The target was the protein component of ribonuclease P from Leptotrichiaceae, part of the enzyme that trims precursor tRNAs. Its site spanned helices, strands and loops, with many lysines and arginines around a patch of aromatic and aliphatic side chains.

Target sequence: MEKLRKSKEFNRVYNKGKKLSGKYILIFEYNAKSQRLGFVASKKTGNSVYRSRAKRLLREAARLNIDLFRLDKEYVLVAKSIFKDKMKEIKYQDIEQDLKNIFKRKKNI

The starting design, a helical minibinder of 77 residues: DEEEEKAEIMFEIAIDISEDGGLSEKEKQKIFKEAEEAAENASLEEVKEFESLVDNASPKEELKAFEEFVRKMREKQ

In silico complex, binder last:
Amino acid sequence: MEKLRKSKEFNRVYNKGKKLSGKYILIFEYNAKSQRLGFVASKKTGNSVYRSRAKRLLREAARLNIDLFRLDKEYVLVAKSIFKDKMKEIKYQDIEQDLKNIFKRKKNI
Amino acid sequence: DEEEEKAEIMFEIAIDISEDGGLSEKEKQKIFKEAEEAAENASLEEVKEFESLVDNASPKEELKAFEEFVRKMREKQ
């Protein structure tokens, strides 16, 4: 899995990309020459420990389900504020299912 | 790696500032461009120290500290 590395790459996808929304995850996607992913969690997800865990859950879900992501797009995955209130209750499988649901809804357009 | 980590942190702070409301689209674009500049100019240690400084700051305090950080990193060039 290739990752976004520079702030301007995050900025381009986040501010110019198409927004796809789930229960736990916001996904921004932007046309690109190759597939690259970025993961972010703002202070709305909690303290640095919470933000780190949220990002790890997003990264693992994306890594194990990389075939959902197109090879000609870049993506930014953002943890939503629901993480702050439900961090101890959120499991990997909740995140994986949310990711699958987001892409399932996109495909039906 | 260090470039990715700096970029993530600075971008997350820019999101915090832009989502707190009261900023025009032009002002938000400026915040994101300044975050790009700061990520290029600062060391990872400096970025982590800044993150820690603003972690518990109010939105207004965070914006003020962000602008000071960008200026400070620009000046060490």
């Amino acid at each position: 899995m290739e990752k976004l590395r520079k702030s301007k790459e995050f900025n381009r996808v986040y501010n110019k990309g198409k927004k796809l929304s789930g229960k736990y995850i916001l996904i921004f996607e932007y046309n690109a020459k190759s597939q690259r992913l970025g993961f972010v969690a703002s202070k709305k997800t909690g303290n640095s420990v919470y933000r780190s865990r949220a990002k790890r859950l997003l990264r693992e879900a994306a890594r194990l389900n990389i075939d959902l992501f197109r090879l000609d797009k870049e993506y930014v995955l953002v943890a939503k504020s629901i993480f702050k209130d439900k961090m101890k209750e959120i499991k990997y499988q909740d995140i994986e299912q949310d990711l699958k649901n987001i892409f399932k809804r996109k495909k039906n357009i | 790696d260090e470039e990715e980590e700096k970029a993530e942190i600075m971008f997350e702070i820019a999101i915090d500032i832009s989502e707190d409301g009261g900023l025009s689209e032009k002002e938000k674009q400026k915040i994101f461009k300044e975050a790009e500049e700061a990520a290029e100019n600062a060391s990872l240690e400096e970025v982590k120290e800044f993150e820690s400084l603003v972690d518990n700051a109010s939105p207004k305090e965070e914006l003020k500290a962000f602008e000071e950080f960008v200026r400070k990193m620009r000046e060490k060039q």

All structures and binding effects here were predicted by computation, not measured. A script chose the mutations and applied each set to the best design so far.

Round 1 changed K to R at position 30, in the binder's second helix, where lysine had no lasting contact with the target. With arginine present, predicted binding appeared about the same, so lysine stayed. Arginine also made no steady contact, which probably explains the indifference.

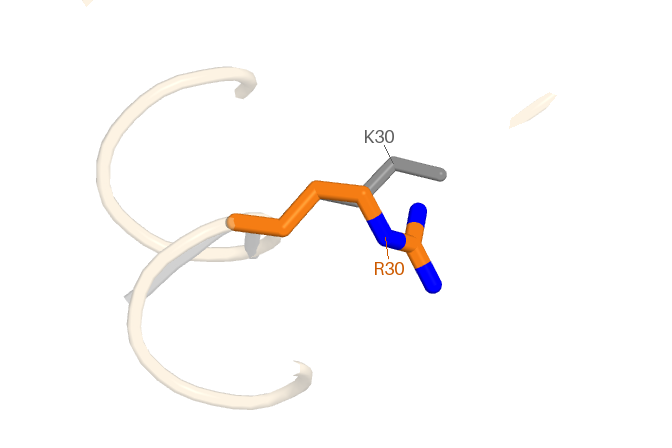
K to R at position 30, with the old side chain gray and the new one orange; target residues, blue in close-ups, are too distant to be drawn here. Throughout, dashed lines are the polar contacts of just the one model drawn; only those that persist from model to model count as bonds in the text.

Round 2 changed F to L at position 11, in the first helix, where phenylalanine lay against the target's F10, N11, Y14 and V40. Leucine seemed to leave predicted affinity higher, and it was carried forward. It touched target F10 and Y14, while binder E12 gained contact with target S42. A smaller hydrophobic side chain may have let the helix settle more comfortably.

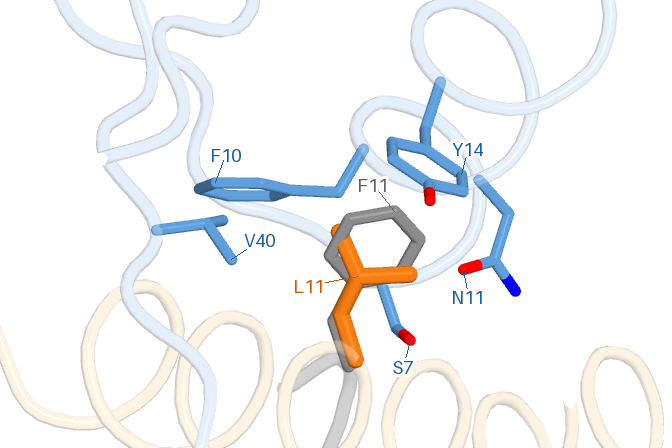
F to L at position 11, beside target S7, F10, N11, Y14 and V40.

Round 3 changed D to N at position 16, where the first-helix aspartate hydrogen-bonded to target S42 and the backbone of K43. When introduced, asparagine had little effect on modelled binding and was not kept. It touched target K43 and hydrogen-bonded to K44, perhaps offsetting the loss of the old bonds and of binder E62's salt bridge to K43.

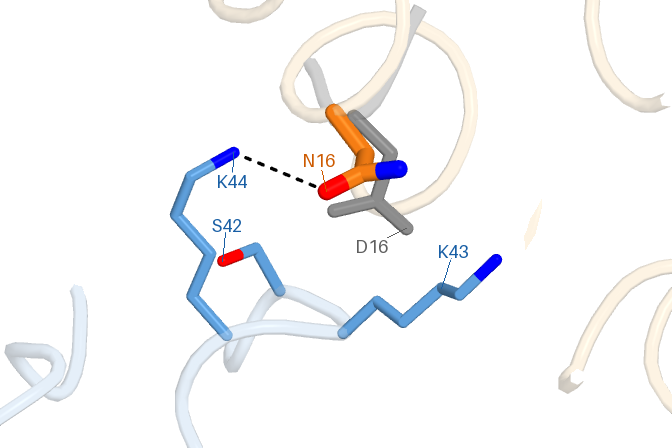
D to N at position 16, beside target S42, K43 and K44.

Round 4 changed F to V at position 32, in the second helix. Phenylalanine rested against target Y14 and N15, its backbone bonded to N11. The valine variant was a drop, predicted to bind far worse. Valine touched those same residues, but the backbone bond disappeared, as did binder D16's hydrogen bonds to target S42 and K43. The ring's bulk probably helped seat the wider interface.

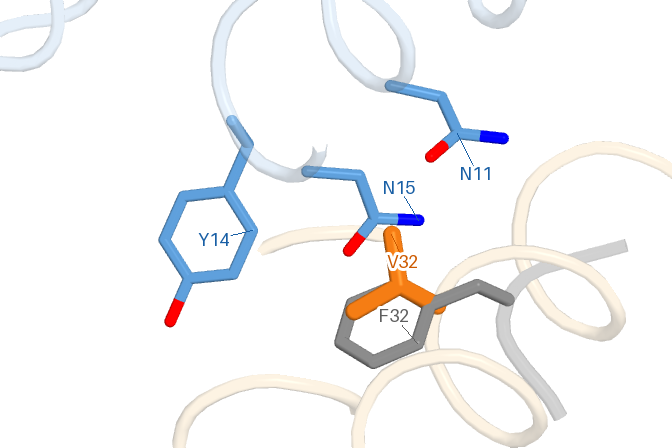
F to V at position 32, beside target N11, Y14 and N15.

Round 5 changed I to L at position 15, where the first helix met target Y14. In the presence of leucine, predicted binding appeared diminished, so isoleucine stayed. Leucine still reached Y14, but binder L11 no longer did, suggesting that side-chain shape governed how these neighbours shared the tyrosine.

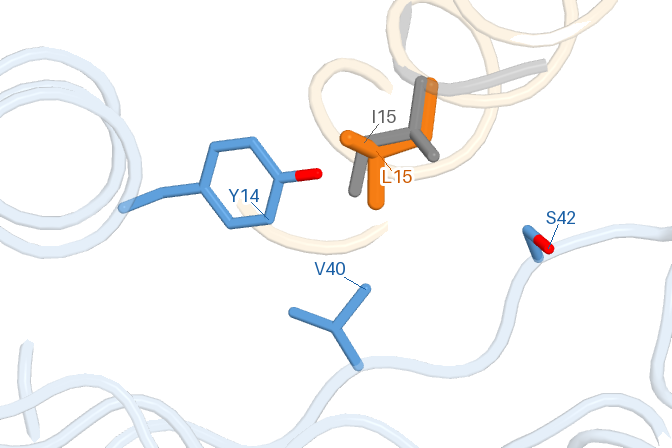
I to L at position 15, beside target Y14, V40 and S42.

Round 6 changed D to Y at position 20, a first-helix site without a stable target contact. Tyrosine seemed to leave computed affinity about where it was and was not adopted. The ring found no steady partner either, so it presumably had little to contribute.

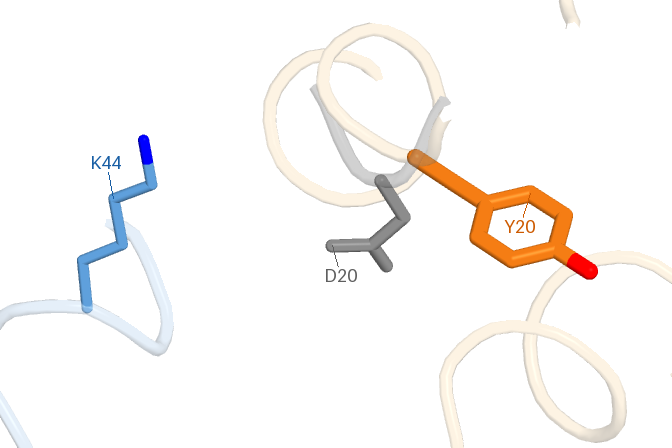
D to Y at position 20, with target K44.

Round 7 changed E to M at position 19, where the first-helix glutamate lay against target K44. In this binder, methionine greatly impaired predicted binding and was discarded. It still touched K44, but binder E12 and D16 lost interactions with target S42. The likely lesson was that negative charge mattered beside this lysine, and contact alone could not replace it.

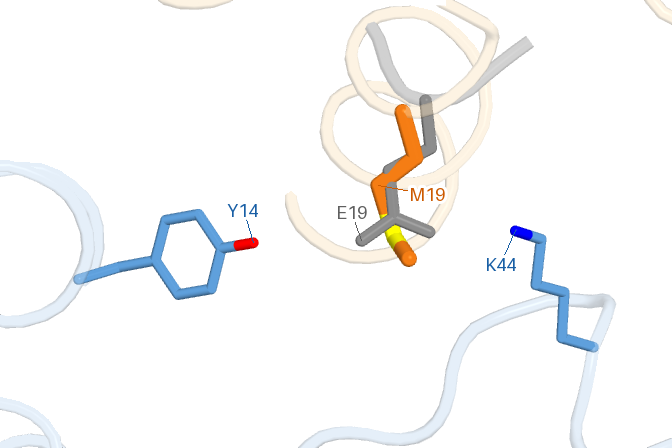
E to M at position 19, beside target Y14 and K44.

Round 8 combined E to Q at position 3, E to F at position 4 and E to W at position 36. In the first helix, E3 grazed target R5, while E4 salt-bridged to target K3 and shared a backbone hydrogen bond with R5. Second-helix E36 touched target S7 and K8 and hydrogen-bonded to N11. This variant was dropped, with far worse predicted binding. It could not be placed reliably on the target, so contacts offered no explanation, though removing acids near a basic surface may have hurt.

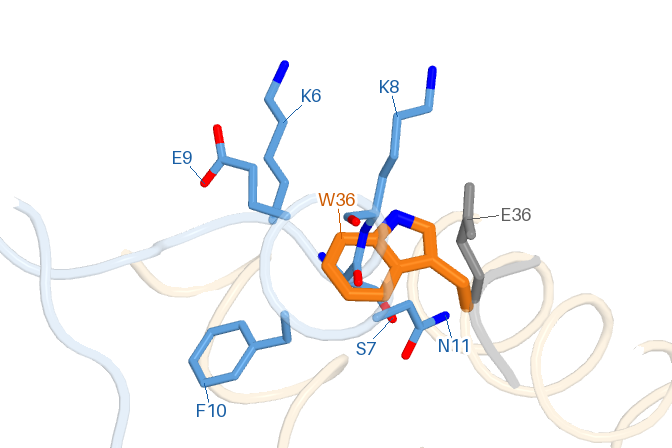
E to W at position 36, overlaid on the earlier design's pose, with target S7, K8, N11 and their neighbours.

Round 9 changed D to Y at position 1, where the binder's terminal loop formed a salt bridge with target R5. With tyrosine there, modelled binding appeared weaker, and aspartate stayed. Tyrosine made no lasting contact, so the lost charge pair was the likely cost.

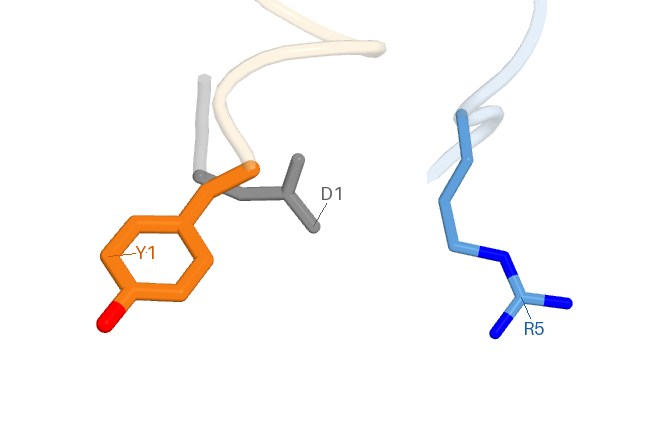
D to Y at position 1, with target R5.

Round 10 combined E to S at position 4, L to F at position 11 and E to R at position 51. Binder E4 had engaged target K3 and R5, L11 had touched target F10 and Y14, and third-helix E51 had salt-bridged to target R51. Together they seemed to leave predicted affinity roughly unchanged, and the set was not kept. Serine touched K3, phenylalanine regained its original contacts, and the new arginine sat near the like-charged target R51. Binder E8 also gained a hydrogen bond to the backbone of target F39. Gains and losses may have cancelled.

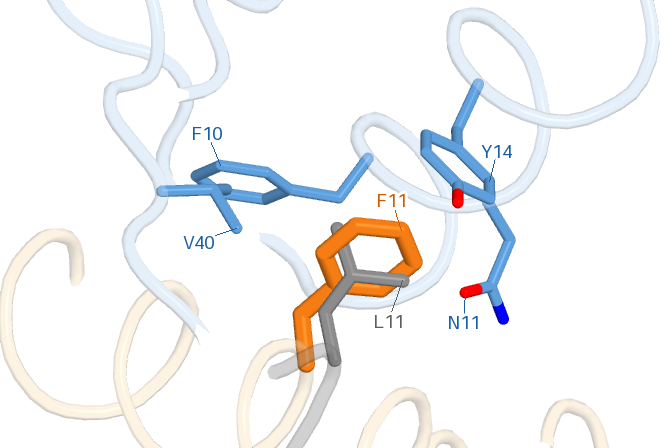
L to F at position 11, beside target F10, N11, Y14 and V40.

Round 11 changed E to Q at position 12. This first-helix glutamate lay along target V40, A41 and S42, bonding to the A41 backbone and pairing with K55. Once introduced, glutamine made little difference to computed binding, and glutamate stayed. Glutamine hydrogen-bonded to target R51 instead, while binder L11 reached V40, so new interactions apparently made up for the old.

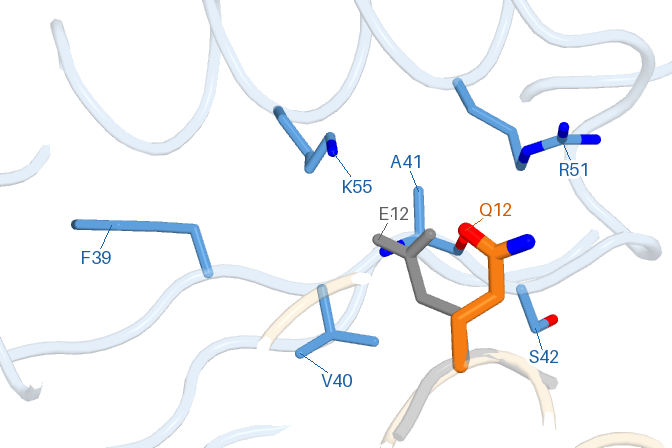
E to Q at position 12, with target V40, A41, S42, R51 and K55.

Round 12 combined E to F at position 4, I to E at position 15 and V to A at position 54. Binder E4 had engaged target K3 and R5, I15 had touched target Y14, and the backbone of third-helix V54 had bonded to target K43. The variant was predicted to bind far worse and was dropped. No trustworthy bound arrangement emerged. Putting a charge into a hydrophobic contact was one plausible problem, but no mutation could be singled out.

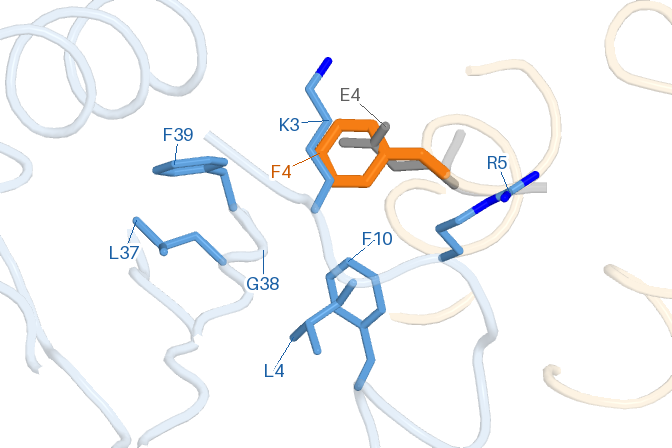
E to F at position 4, with target residues including K3, L4, R5 and F10.

Round 13 combined E to Q at position 4, E to L at position 12 and F to Y at position 32. The old residues had met, respectively, target K3 and R5, the V40 to S42 stretch and K55, and N11, Y14 and N15. With these mutations, predicted binding appeared diminished, and none was kept. Glutamine bonded to the backbones of target L4 and L37, leucine touched only target K43, and tyrosine lost contact with Y14. The losses at positions 12 and 32 may have outweighed the new bonds.

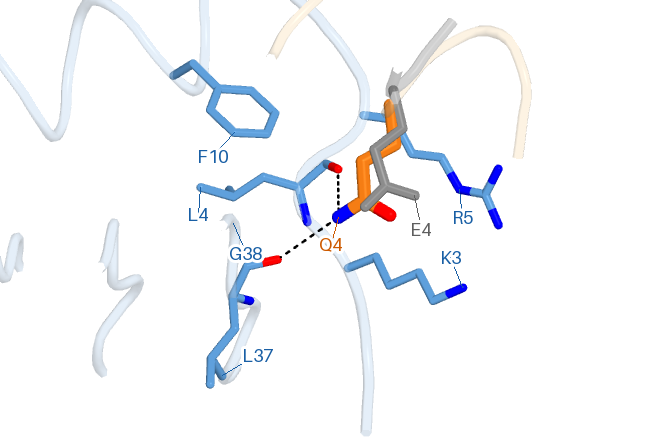
E to Q at position 4, with target K3, L4, R5, F10, L37 and G38.

Round 14 changed L to W at position 11, where leucine sat against target F10 and Y14. Tryptophan seemed to leave modelled affinity much lower, so leucine stayed. It added contacts with target S7 and V40 and a hydrogen bond to N11, but binder D1 and E4 lost their salt bridges to target R5 and K3. The large ring probably shifted the helix, consistent with leucine's earlier advantage over phenylalanine.

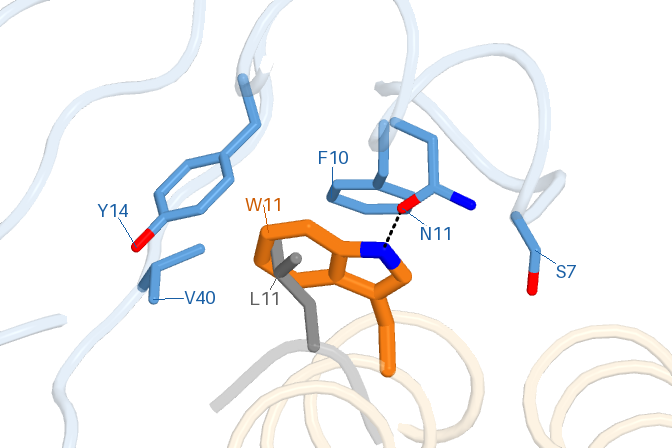
L to W at position 11, beside target S7, F10, N11, Y14 and V40.

Round 15 combined D to T at position 20, F to P at position 32 and D to T at position 55. Binder D20 had no steady partner, F32 met target N11, Y14 and N15, and third-helix D55 salt-bridged to target R51. Introduced together, they impaired predicted binding and were discarded. T20 remained unengaged, proline lost Y14, and T55 merely brushed target K43. Lost aromatic packing, the missing salt bridge and proline's tendency to disturb helices could each have contributed.

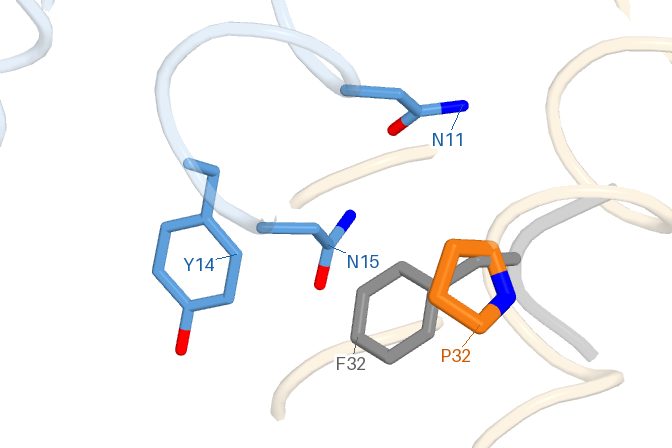
F to P at position 32, beside target N11, Y14 and N15.

Round 16 changed E to Q at position 51, where the binder's glutamate paired with the target's R51. This variant was a keeper, predicted to bind better, and became the best design so far. Glutamine only grazed the arginine, and nothing was gained elsewhere, so the contacts did not explain the improvement.

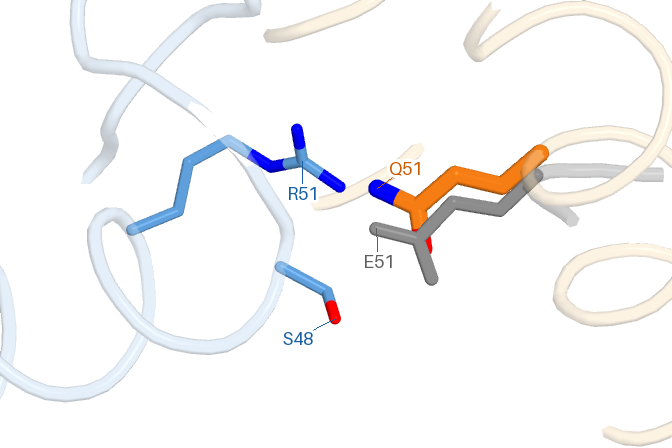
E to Q at binder position 51, with target S48 and R51.

Round 17 combined L to Y at position 11, F to N at position 32 and Q to Y at position 51. Binder L11 had touched target F10 and Y14, F32 had met target N11, Y14 and N15, and Q51 had skimmed target R51. With these mutations present, computed binding appeared greatly diminished, and the set was dropped. Its placement was too uncertain to read contacts from. More polar side chains around Y14 may have disrupted the hydrophobic cluster.

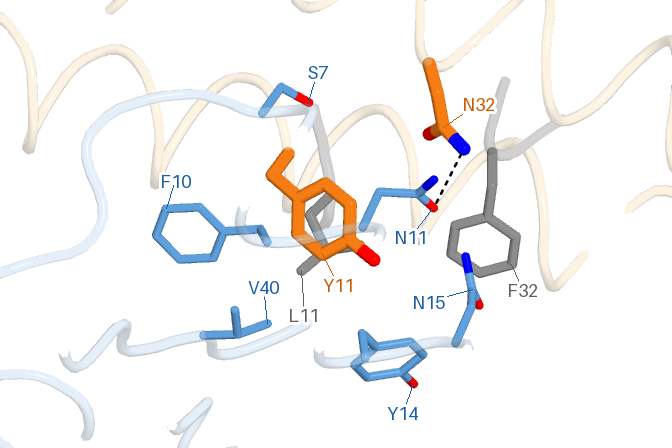
L to Y at position 11 and F to N at position 32, with target S7, F10, N11, Y14, N15 and V40.

Round 18 combined E to D at position 12, D to P at position 16 and E to Q at position 36. The old acids had hydrogen-bonded, respectively, to target A41, to S42 and K43, and to N11. The combination seemed to leave predicted affinity far lower and was rejected. D12 kept the A41 bond and the salt bridge to target K55 but lost V40 and S42, while P16 and Q36 lacked their predecessors' hydrogen bonds. Those losses, perhaps with proline distorting the first helix, probably added up.

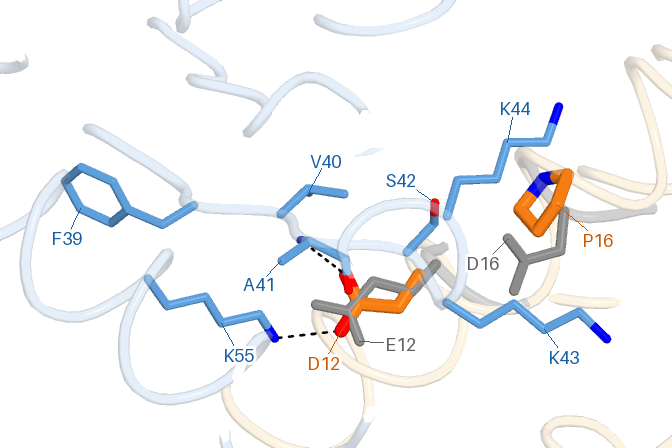
E to D at position 12 and D to P at position 16, with target F39 through K44 and K55.

Round 19 combined E to S at position 4, V to A at position 47 and K to E at position 60. Binder E4 touched target K3 and shared a backbone bond with R5, while V47 and K60, in the third and fourth helices, had no persistent target contacts. When introduced, the mutations improved predicted binding and were kept. Serine still touched K3 and bonded to the backbone of target L4. Binder E8 bonded to the backbone of target F39, as it had alongside this serine in round 10. A47 and E60 stayed unengaged. The smaller serine may have allowed a closer fit, and E60 may have suited the target's positive charge, but neither was tested alone.

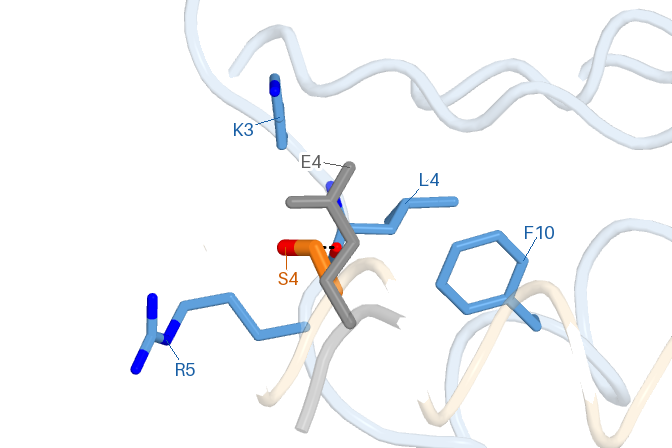
E to S at position 4, beside target K3, L4, R5 and F10.

The best design overall came from round 19 and was predicted to bind far better than the start, with a confidently modelled interface. It carried E to S at position 4, F to L at position 11, V to A at position 47, E to Q at position 51 and K to E at position 60.

Final sequence: DEESEKAEIMLEIAIDISEDGGLSEKEKQKIFKEAEEAAENASLEEAKEFQSLVDNASPEEELKAFEEFVRKMREKQ

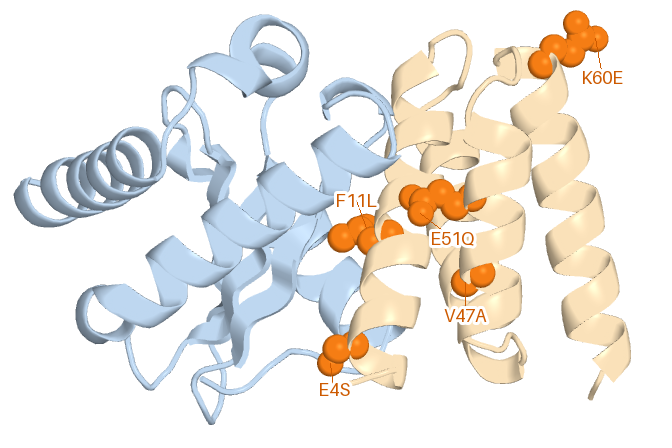
The final complex, with the target pale blue, the binder pale orange and side chains that differ from the start as orange spheres.

For this target, the predictions favored a closely fitted hydrophobic centre: leucine at binder position 11 against target F10, Y14 and V40, with isoleucine at 15 and phenylalanine at 32 around Y14. They also favored acids around that centre, most clearly binder D1 by target R5 and E19 by target K44. The best model retained binder E8 and E12 by target K55, D16 and E62 by target K43, E36 by target N11 and D55 by target R51, although amides were tolerated at 12 and 16. Glutamine was preferred to glutamate at binder position 51, and serine at 4 was favored as part of a combination. The predictions argued against a bulky ring at 11, altered branching at 15, a small residue at 32 and hydrophobic replacements at 1 or 19, and, less certainly, against phenylalanine at 4 or proline in the contacting helices.